# Shaping a nanobody against a bacterial cellobiose PTS IIA component

A phenylalanine stands out on a helical face of our target, the IIA component of a bacterial cellobiose PTS family porter. Around it lie leucines and isoleucines, bordered by histidines and other polar residues. Our binder is a 119-residue nanobody.

Target sequence: MKKEDLQLAAFEIILNSGNARTLVHEAFNAMRDKNNQLAKQKLQEANDELLKAHQAQTDLLQEYANGTEIEMEIIMVHAQDHLMTTMTLREVAIEMLTLYQKVNEKGISS

Starting nanobody: DVQLVESGGGLVQAGGSLRLSCAASGFDFSNSYMYWGRQAPGKGREWVSGISGDEDITAYASSVKGRFTISRDNAKNTLYLQMNNLKPEDTALYYCARTDTDEDGQVYWGQGTQVTVSS

A model of the two together, with the target as the first chain:
Amino acid sequence: MKKEDLQLAAFEIILNSGNARTLVHEAFNAMRDKNNQLAKQKLQEANDELLKAHQAQTDLLQEYANGTEIEMEIIMVHAQDHLMTTMTLREVAIEMLTLYQKVNEKGISS
Amino acid sequence: DVQLVESGGGLVQAGGSLRLSCAASGFDFSNSYMYWGRQAPGKGREWVSGISGDEDITAYASSVKGRFTISRDNAKNTLYLQMNNLKPEDTALYYCARTDTDEDGQVYWGQGTQVTVSS
């Protein structure tokens, strides 16, 4: 695999993961504004962005499994970290949505 | 505050060229990954090109490779996209973006500049 192809994959993962992270924060804002439907929509959009990033990772793993020699670069380590932490943040946001829904049903917020 | 202001868009004939600029402020431009993206009417936003802070790493979507060149001037906090041999399918609203994993990991997009390529 060319160094350039690995760098391309890393750029895609970073961008798509970053877009997803923005959407997760927008979901938190929607939760605070009592708009749980919008929050759910934003978390789904974040998942769609993460699937794009995961596809780039899957393609790389298929190249490795096919015997392609892959020289790892620090930008790809950075990209993987970005992807995994964003996936975790989205999982937390899903749980937080459930909490906000429960709070809103009780009428605790003003 | 992060600000990204794109300029240089316009109407151009197929086969023509345009150079887009993105003025950046409110963040450490020279250490940030910078991107160009675009959104055609009725379609989702797609990435076009990316460049590292030190300019050693550049990447292009397959649809623009060989026709578009990304560059940056860190002294002027400005990102560029040279677009050559433009095609009608390049018609889109072009955005610059930054991502920085040293902060919050979020992508910040500009307002966009319209590029229209007539056949």

Every structure and binding outcome here is a computer prediction, not a measurement. Numbering runs sequentially along each chain and follows no antibody scheme.

That phenylalanine, F11, meets the nanobody's CDR1 and CDR2 loops, while CDR3 reaches toward target T22 and H82. Each variant is compared with the reference, meaning the best design so far.

## Y35N

Does Y35N improve or worsen binding?

Prediction: It worsens it. In CDR1, Y35 lies against target F11 and L15 and hydrogen-bonds to the F11 backbone. Asparagine is probably too short to do both jobs, though the variant has no reliable structure to check.

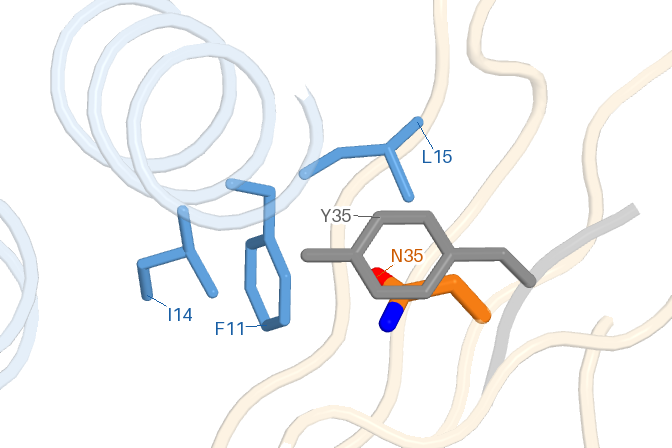
Y35N beside target F11, I14 and L15, with the old side chain gray, the new one orange and target residues blue. In every panel, a dashed line is a polar contact in that particular model; a bond that most other predictions lack is treated as absent in the text.

## G50S

Does G50S help or harm binding?

Prediction: It harms it. G50 in CDR2 only grazes target F11. The serine's placement is uncertain, but a polar hydroxyl may be a poor neighbor for that ring.

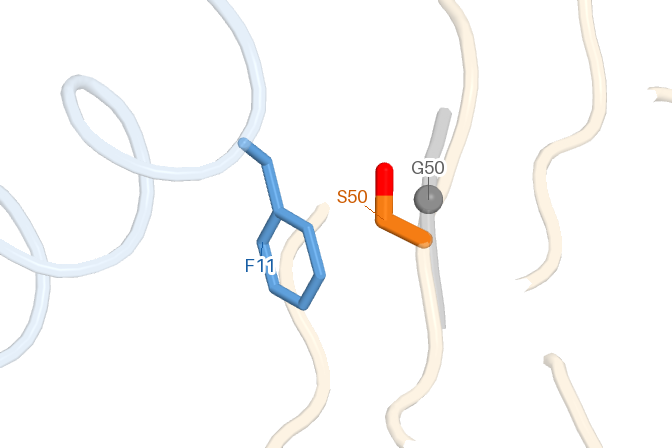
G50S next to target F11.

## S52N+T58I+Q106G

What is the net effect of S52N+T58I+Q106G?

Prediction: A loss in binding. In CDR2, S52 brushes target F11 and T58 makes no lasting contact, whereas CDR3's Q106 rests on target R21, T22 and H25. Glycine would give up that side-chain packing, but with three mutations and no dependable structure, the cause stays open.

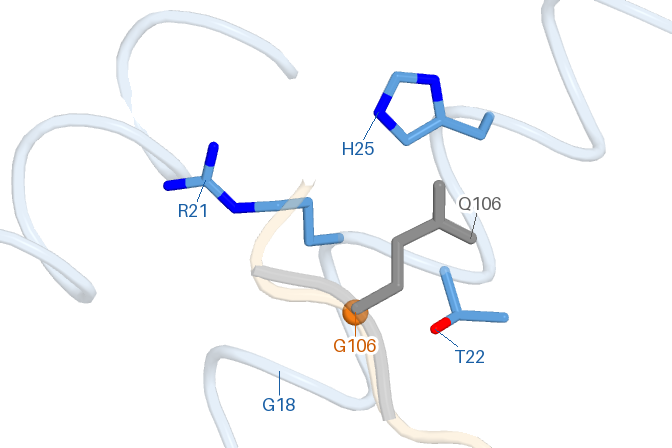
Q106G near target R21, T22 and H25.

## G105L

Is G105L an improvement or a regression?

Prediction: Neither; it performs on par. G105 in CDR3 makes a backbone hydrogen bond to target H82. Leucine instead packs against target R21 and H82, while binder T101 loses its packing with target H78. The gains and losses seem to cancel, and glycine stays.

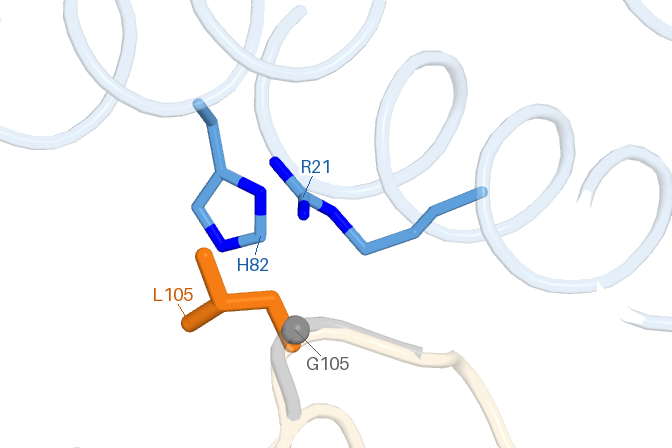
G105L with target R21 and H82.

## I51L+T99N+Q106L

Before we order I51L+T99N+Q106L, does it hurt binding?

Prediction: Yes, binding suffers. I51 in CDR2 hardly reaches target F11, T99 in CDR3 leans on target I14, and Q106 covers target R21, T22 and H25. Asparagine may be too polar for its spot, or leucine too greasy, but the model cannot place this variant with confidence.

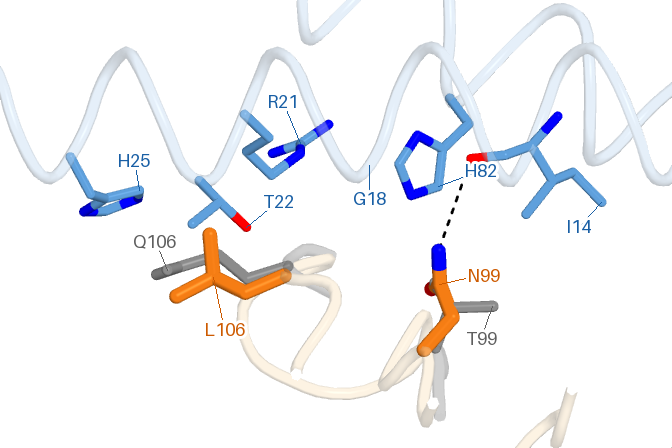
Q106L and T99N among target I14, R21, T22, H25 and H82.

## Y33D+G53P

Is binding better or worse with Y33D+G53P?

Prediction: Worse. The ring of Y33 in CDR1 contacts target F11, I75 and H78, while G53 in CDR2 has no regular partner. No trustworthy structure emerges. Aspartate could be putting charge against a largely nonpolar patch, and proline could strain its loop.

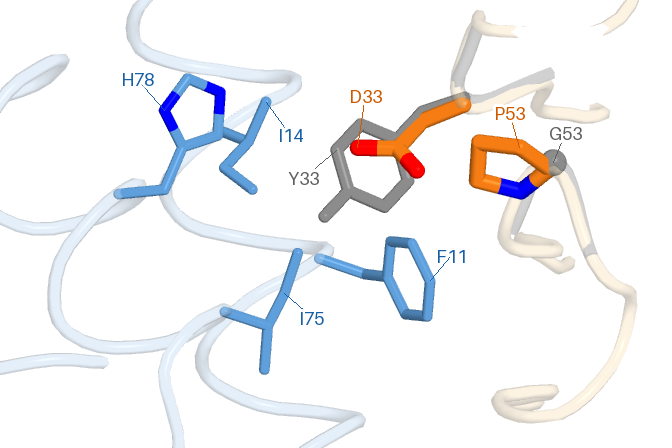
Y33D and G53P with target F11, I14, I75 and H78.

## Y33H+Y35E+G105L

Is Y33H+Y35E+G105L helpful or harmful?

Prediction: Harmful. Both CDR1 tyrosines around target F11 give way to smaller, more polar residues, whose contacts remain unclear. Since G105L is neutral alone, the tyrosine replacements are the likelier cause.

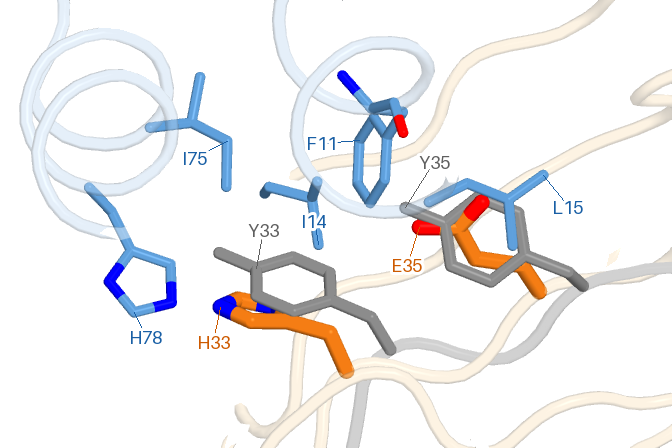
Y33H and Y35E near target F11, L15, I75 and H78.

## Y35N+I57T+Q106Y

What does Y35N+I57T+Q106Y do to binding overall?

Prediction: It brings a large loss. Besides replacing Y35, it shrinks CDR2's I57, which touches target Q7, F11 and I75, and puts a bulky ring at binder position 106. The new geometry is unresolved, but Y35N alone costs less, suggesting that the other mutations add damage.

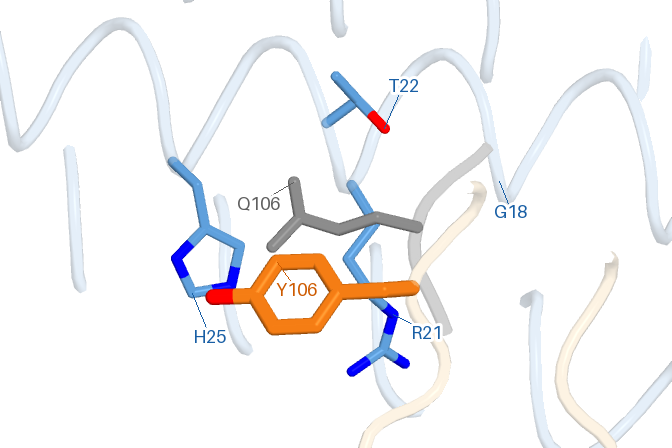
Q106Y beside target R21, T22 and H25.

## I51W

Is I51W a step forward or back?

Prediction: A step forward. Like isoleucine, tryptophan only skims target F11, so the benefit looks indirect. Binder S52 now packs against F11, and binder Y33 takes over from T99 in packing against target I14. The larger residue may be repositioning its neighbors. I51W joins the reference.

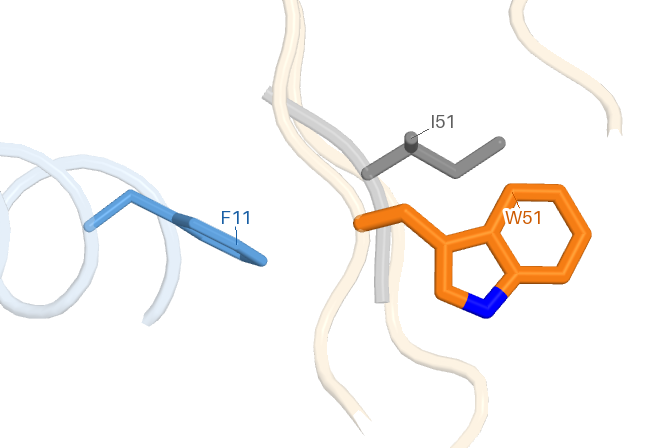
I51W near target F11.

## Y35I

Would Y35I hurt binding?

Prediction: Yes, badly. Isoleucine stays hydrophobic, but it has neither the flat ring that meets target F11 and L15 nor a hydroxyl for the target backbone. Its placement is uncertain, yet the result suggests that greasiness alone is not enough here.

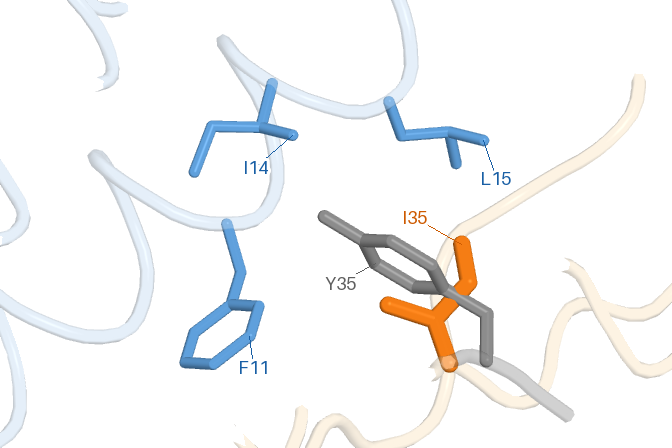
Y35I with target F11, I14 and L15.

## Y33G

Does Y33G strengthen or weaken binding?

Prediction: It weakens it. Y33 spans target F11, I14, I75 and H78, and glycine holds on to none of them. Binder I57 also loses its packing with F11. A new backbone hydrogen bond between binder V107 and target G18 apparently cannot compensate.

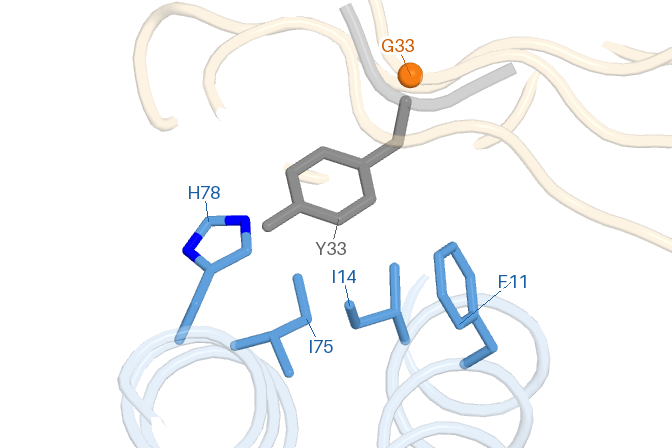
Y33G among target F11, I14, I75 and H78.

## T99V+V107A

Does T99V+V107A help or harm?

Prediction: It helps greatly. T99 has only glancing contact with target I14 and H82, whereas valine, with a methyl in place of the hydroxyl, settles against the nonpolar I14 and L15.

Further along CDR3, A107 gives up valine's contact with target L15 but keeps its packing against G18 and N19 and its backbone hydrogen bond to T22. It also adds a backbone-to-backbone hydrogen bond with G18, perhaps because a smaller side chain lets the loop approach the helix. Neither mutation is tested alone, and both carry forward.

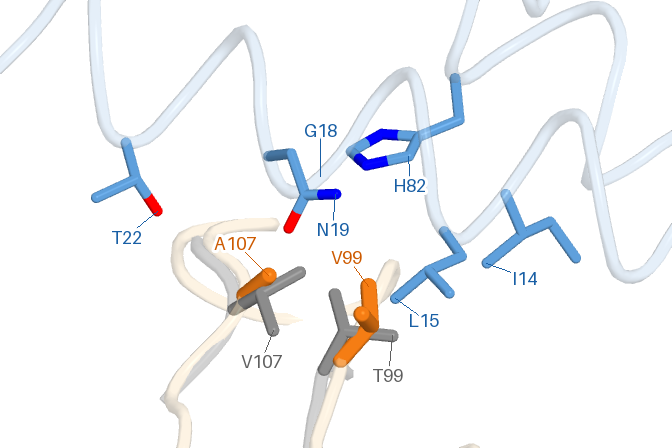
V107A and T99V beside target I14, L15, G18, N19 and T22.

## Y35L+Q106T+A107N

What is the net result of Y35L+Q106T+A107N?

Prediction: A large loss in binding. L35 still touches target L15 but drops tyrosine's packing with F11 and its hydrogen bonds to the F11 and L15 backbones. Binder Y33, S52 and I57 stop packing against F11 too.

T106 keeps glutamine's partners, and N107 trades the bond to target G18 for bonds to N19 and the L15 backbone. New polar contacts seem a poor substitute for enclosing F11.

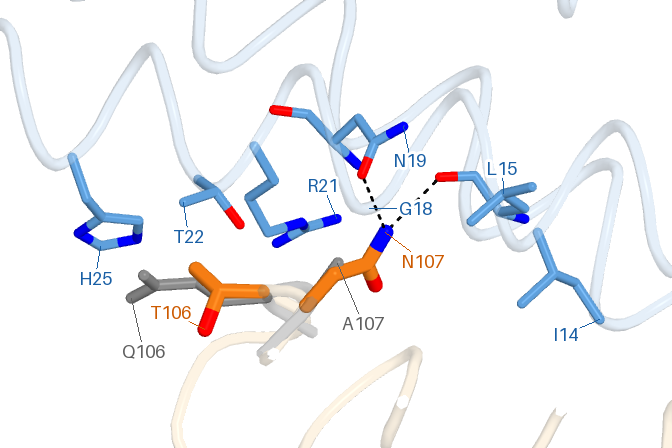
A107N and Q106T near target L15, G18, N19, R21, T22 and H25.

## Y33V+Y35D+I57Q

Is Y33V+Y35D+I57Q an improvement or a regression?

Prediction: A severe regression. V33 keeps target F11 and I14 but loses I75, and D35 retains only packing with target L15. Q57 hydrogen-bonds to target Q7 and E73 while leaving F11 and I75. Thinner cover over the hydrophobic patch plausibly contributes, though no single mutation can be blamed.

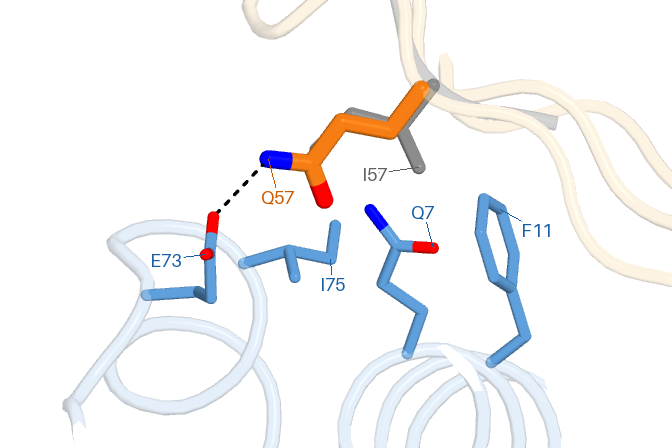
I57Q with target Q7, F11, E73 and I75.

## G50A+S52R+Q106K

Before G50A+S52R+Q106K goes on the order sheet, does it hurt binding?

Prediction: No, it helps. A50 sets a methyl against target F11, which glycine scarcely reaches, and does so without serine's hydroxyl. R52 maintains contact with F11, K106 still lies across target R21, T22 and H25, and binder Y33 gains a hydrogen bond to target H78.

Neither new charge forms a salt bridge with the target, so snugger packing may explain the gain. The credit cannot be divided, and all three enter the reference.

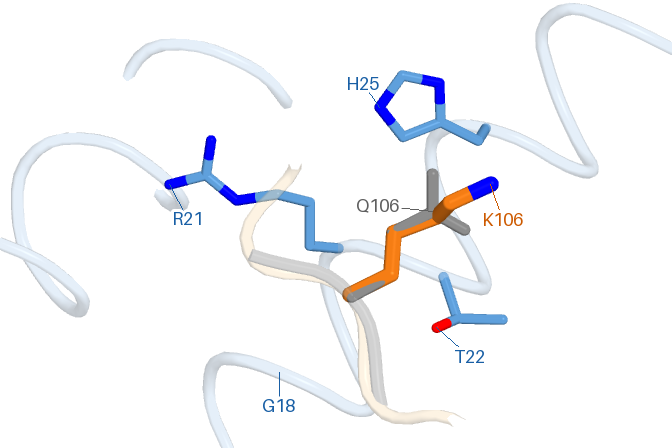
Q106K alongside target R21, T22 and H25.

## Y33D+R52N+A107V

Does Y33D+R52N+A107V improve or worsen binding?

Prediction: It worsens it sharply. Binder Y33 and R52 both flank target F11, and A107 sits close against target G18. Shortening the first two and enlarging the third could disturb both areas, but the modelled complex is too uncertain to confirm this.

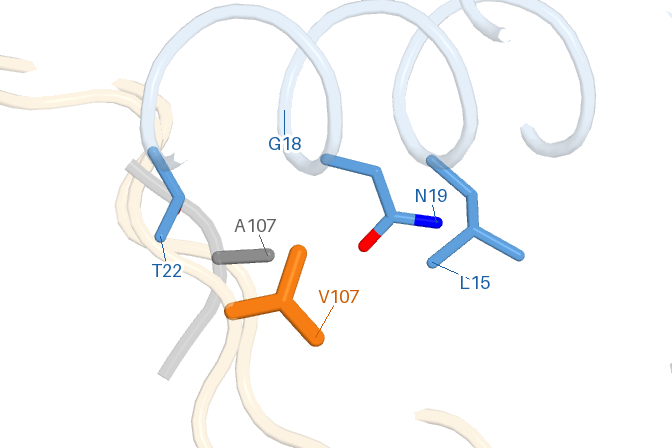
A107V near target L15, G18, N19 and T22.

## W51I+K106M+A107V

Does W51I+K106M+A107V help or harm binding?

Prediction: It harms it greatly. Binder positions 51 and 106 keep their partners. V107 regains target L15 but loses the backbone bond to G18. Elsewhere, binder W47, V99 and W109 lose packing with target F11, G18 and L15, respectively. Undoing two earlier mutations may loosen the wider fit, although methionine could also contribute.

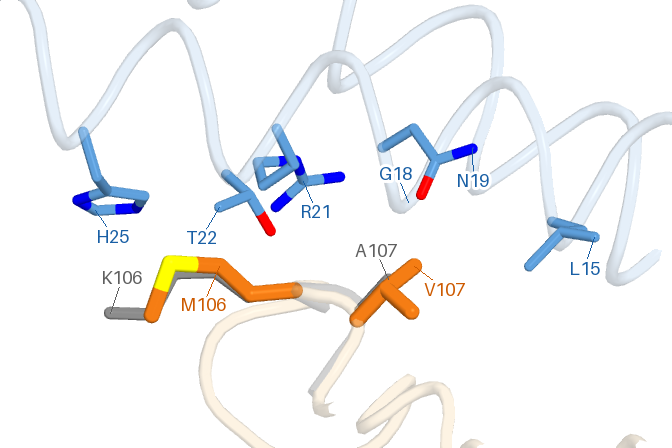
A107V and K106M with target L15, G18, N19, R21, T22 and H25.

## W51I+E55G+K106E

On balance, what does W51I+E55G+K106E do?

Prediction: It reduces binding. I51 remains at the fringe of target F11, and G55 in CDR2 loses glutamate's faint contact with target I74 and H78. E106 keeps its packing and adds a hydrogen bond to target H25.

Binder W47 and V99 again lose packing with target F11 and G18. Both variants showing this pattern contain W51I, hinting that tryptophan supports those contacts.

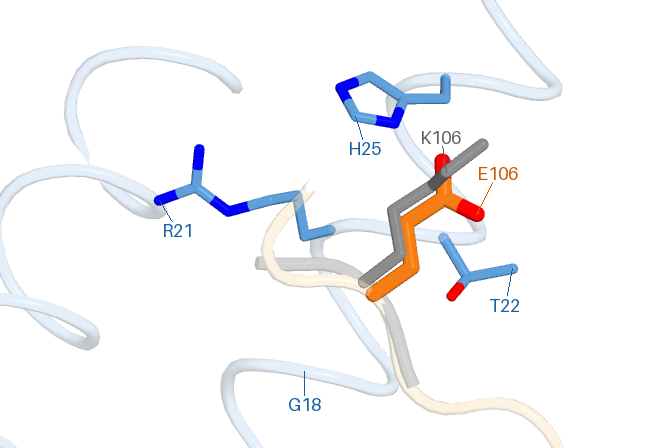
K106E beside target R21, T22 and H25.

## The final design: G50A+I51W+S52R+T99V+Q106K+V107A

The best design carries these six mutations and is predicted to bind far better than the starting nanobody, through a confidently modelled interface.

Final sequence: DVQLVESGGGLVQAGGSLRLSCAASGFDFSNSYMYWGRQAPGKGREWVSAWRGDEDITAYASSVKGRFTISRDNAKNTLYLQMNNLKPEDTALYYCARVDTDEDGKAYWGQGTQVTVSS

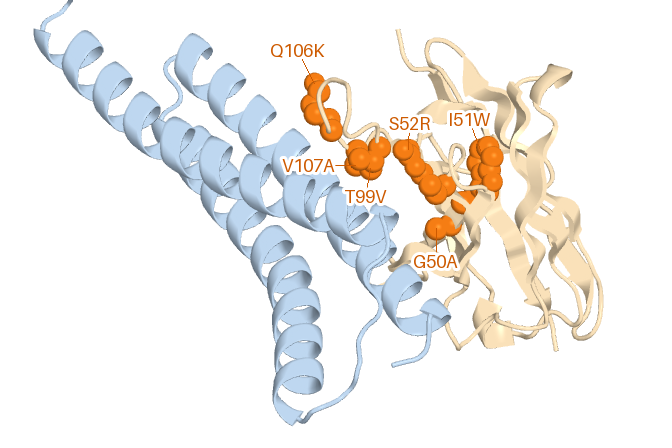
The final complex, with the target pale blue, the binder pale orange and the mutated side chains as orange spheres.

## What this target wants

Above all, the predictions favor close packing around target F11. Tyrosines at binder positions 33 and 35 supply both broad rings and hydrogen bonds, and every variant replacing either fares worse. Binder W47, A50, R52, I57 and A59 complete the enclosure, with W51 apparently helping indirectly.

In CDR3, they favor a small hydrophobic valine at 99 against target I14 and L15, paired with a compact alanine at 107 whose backbone bonds to target G18 and T22. A long lysine at 106 fits across target R21, T22 and H25, though its own contribution is not isolated. The framework adds polar anchors that no variant mutates: binder W47 to target E12, K65 to target E4, and W109 to target N19.

The predictions argue against short polar or acidic residues around F11, against serine at binder position 50 and, less certainly, against extra bulk at 107. New hydrogen bonds at the edges do not appear to repay packing lost at the center.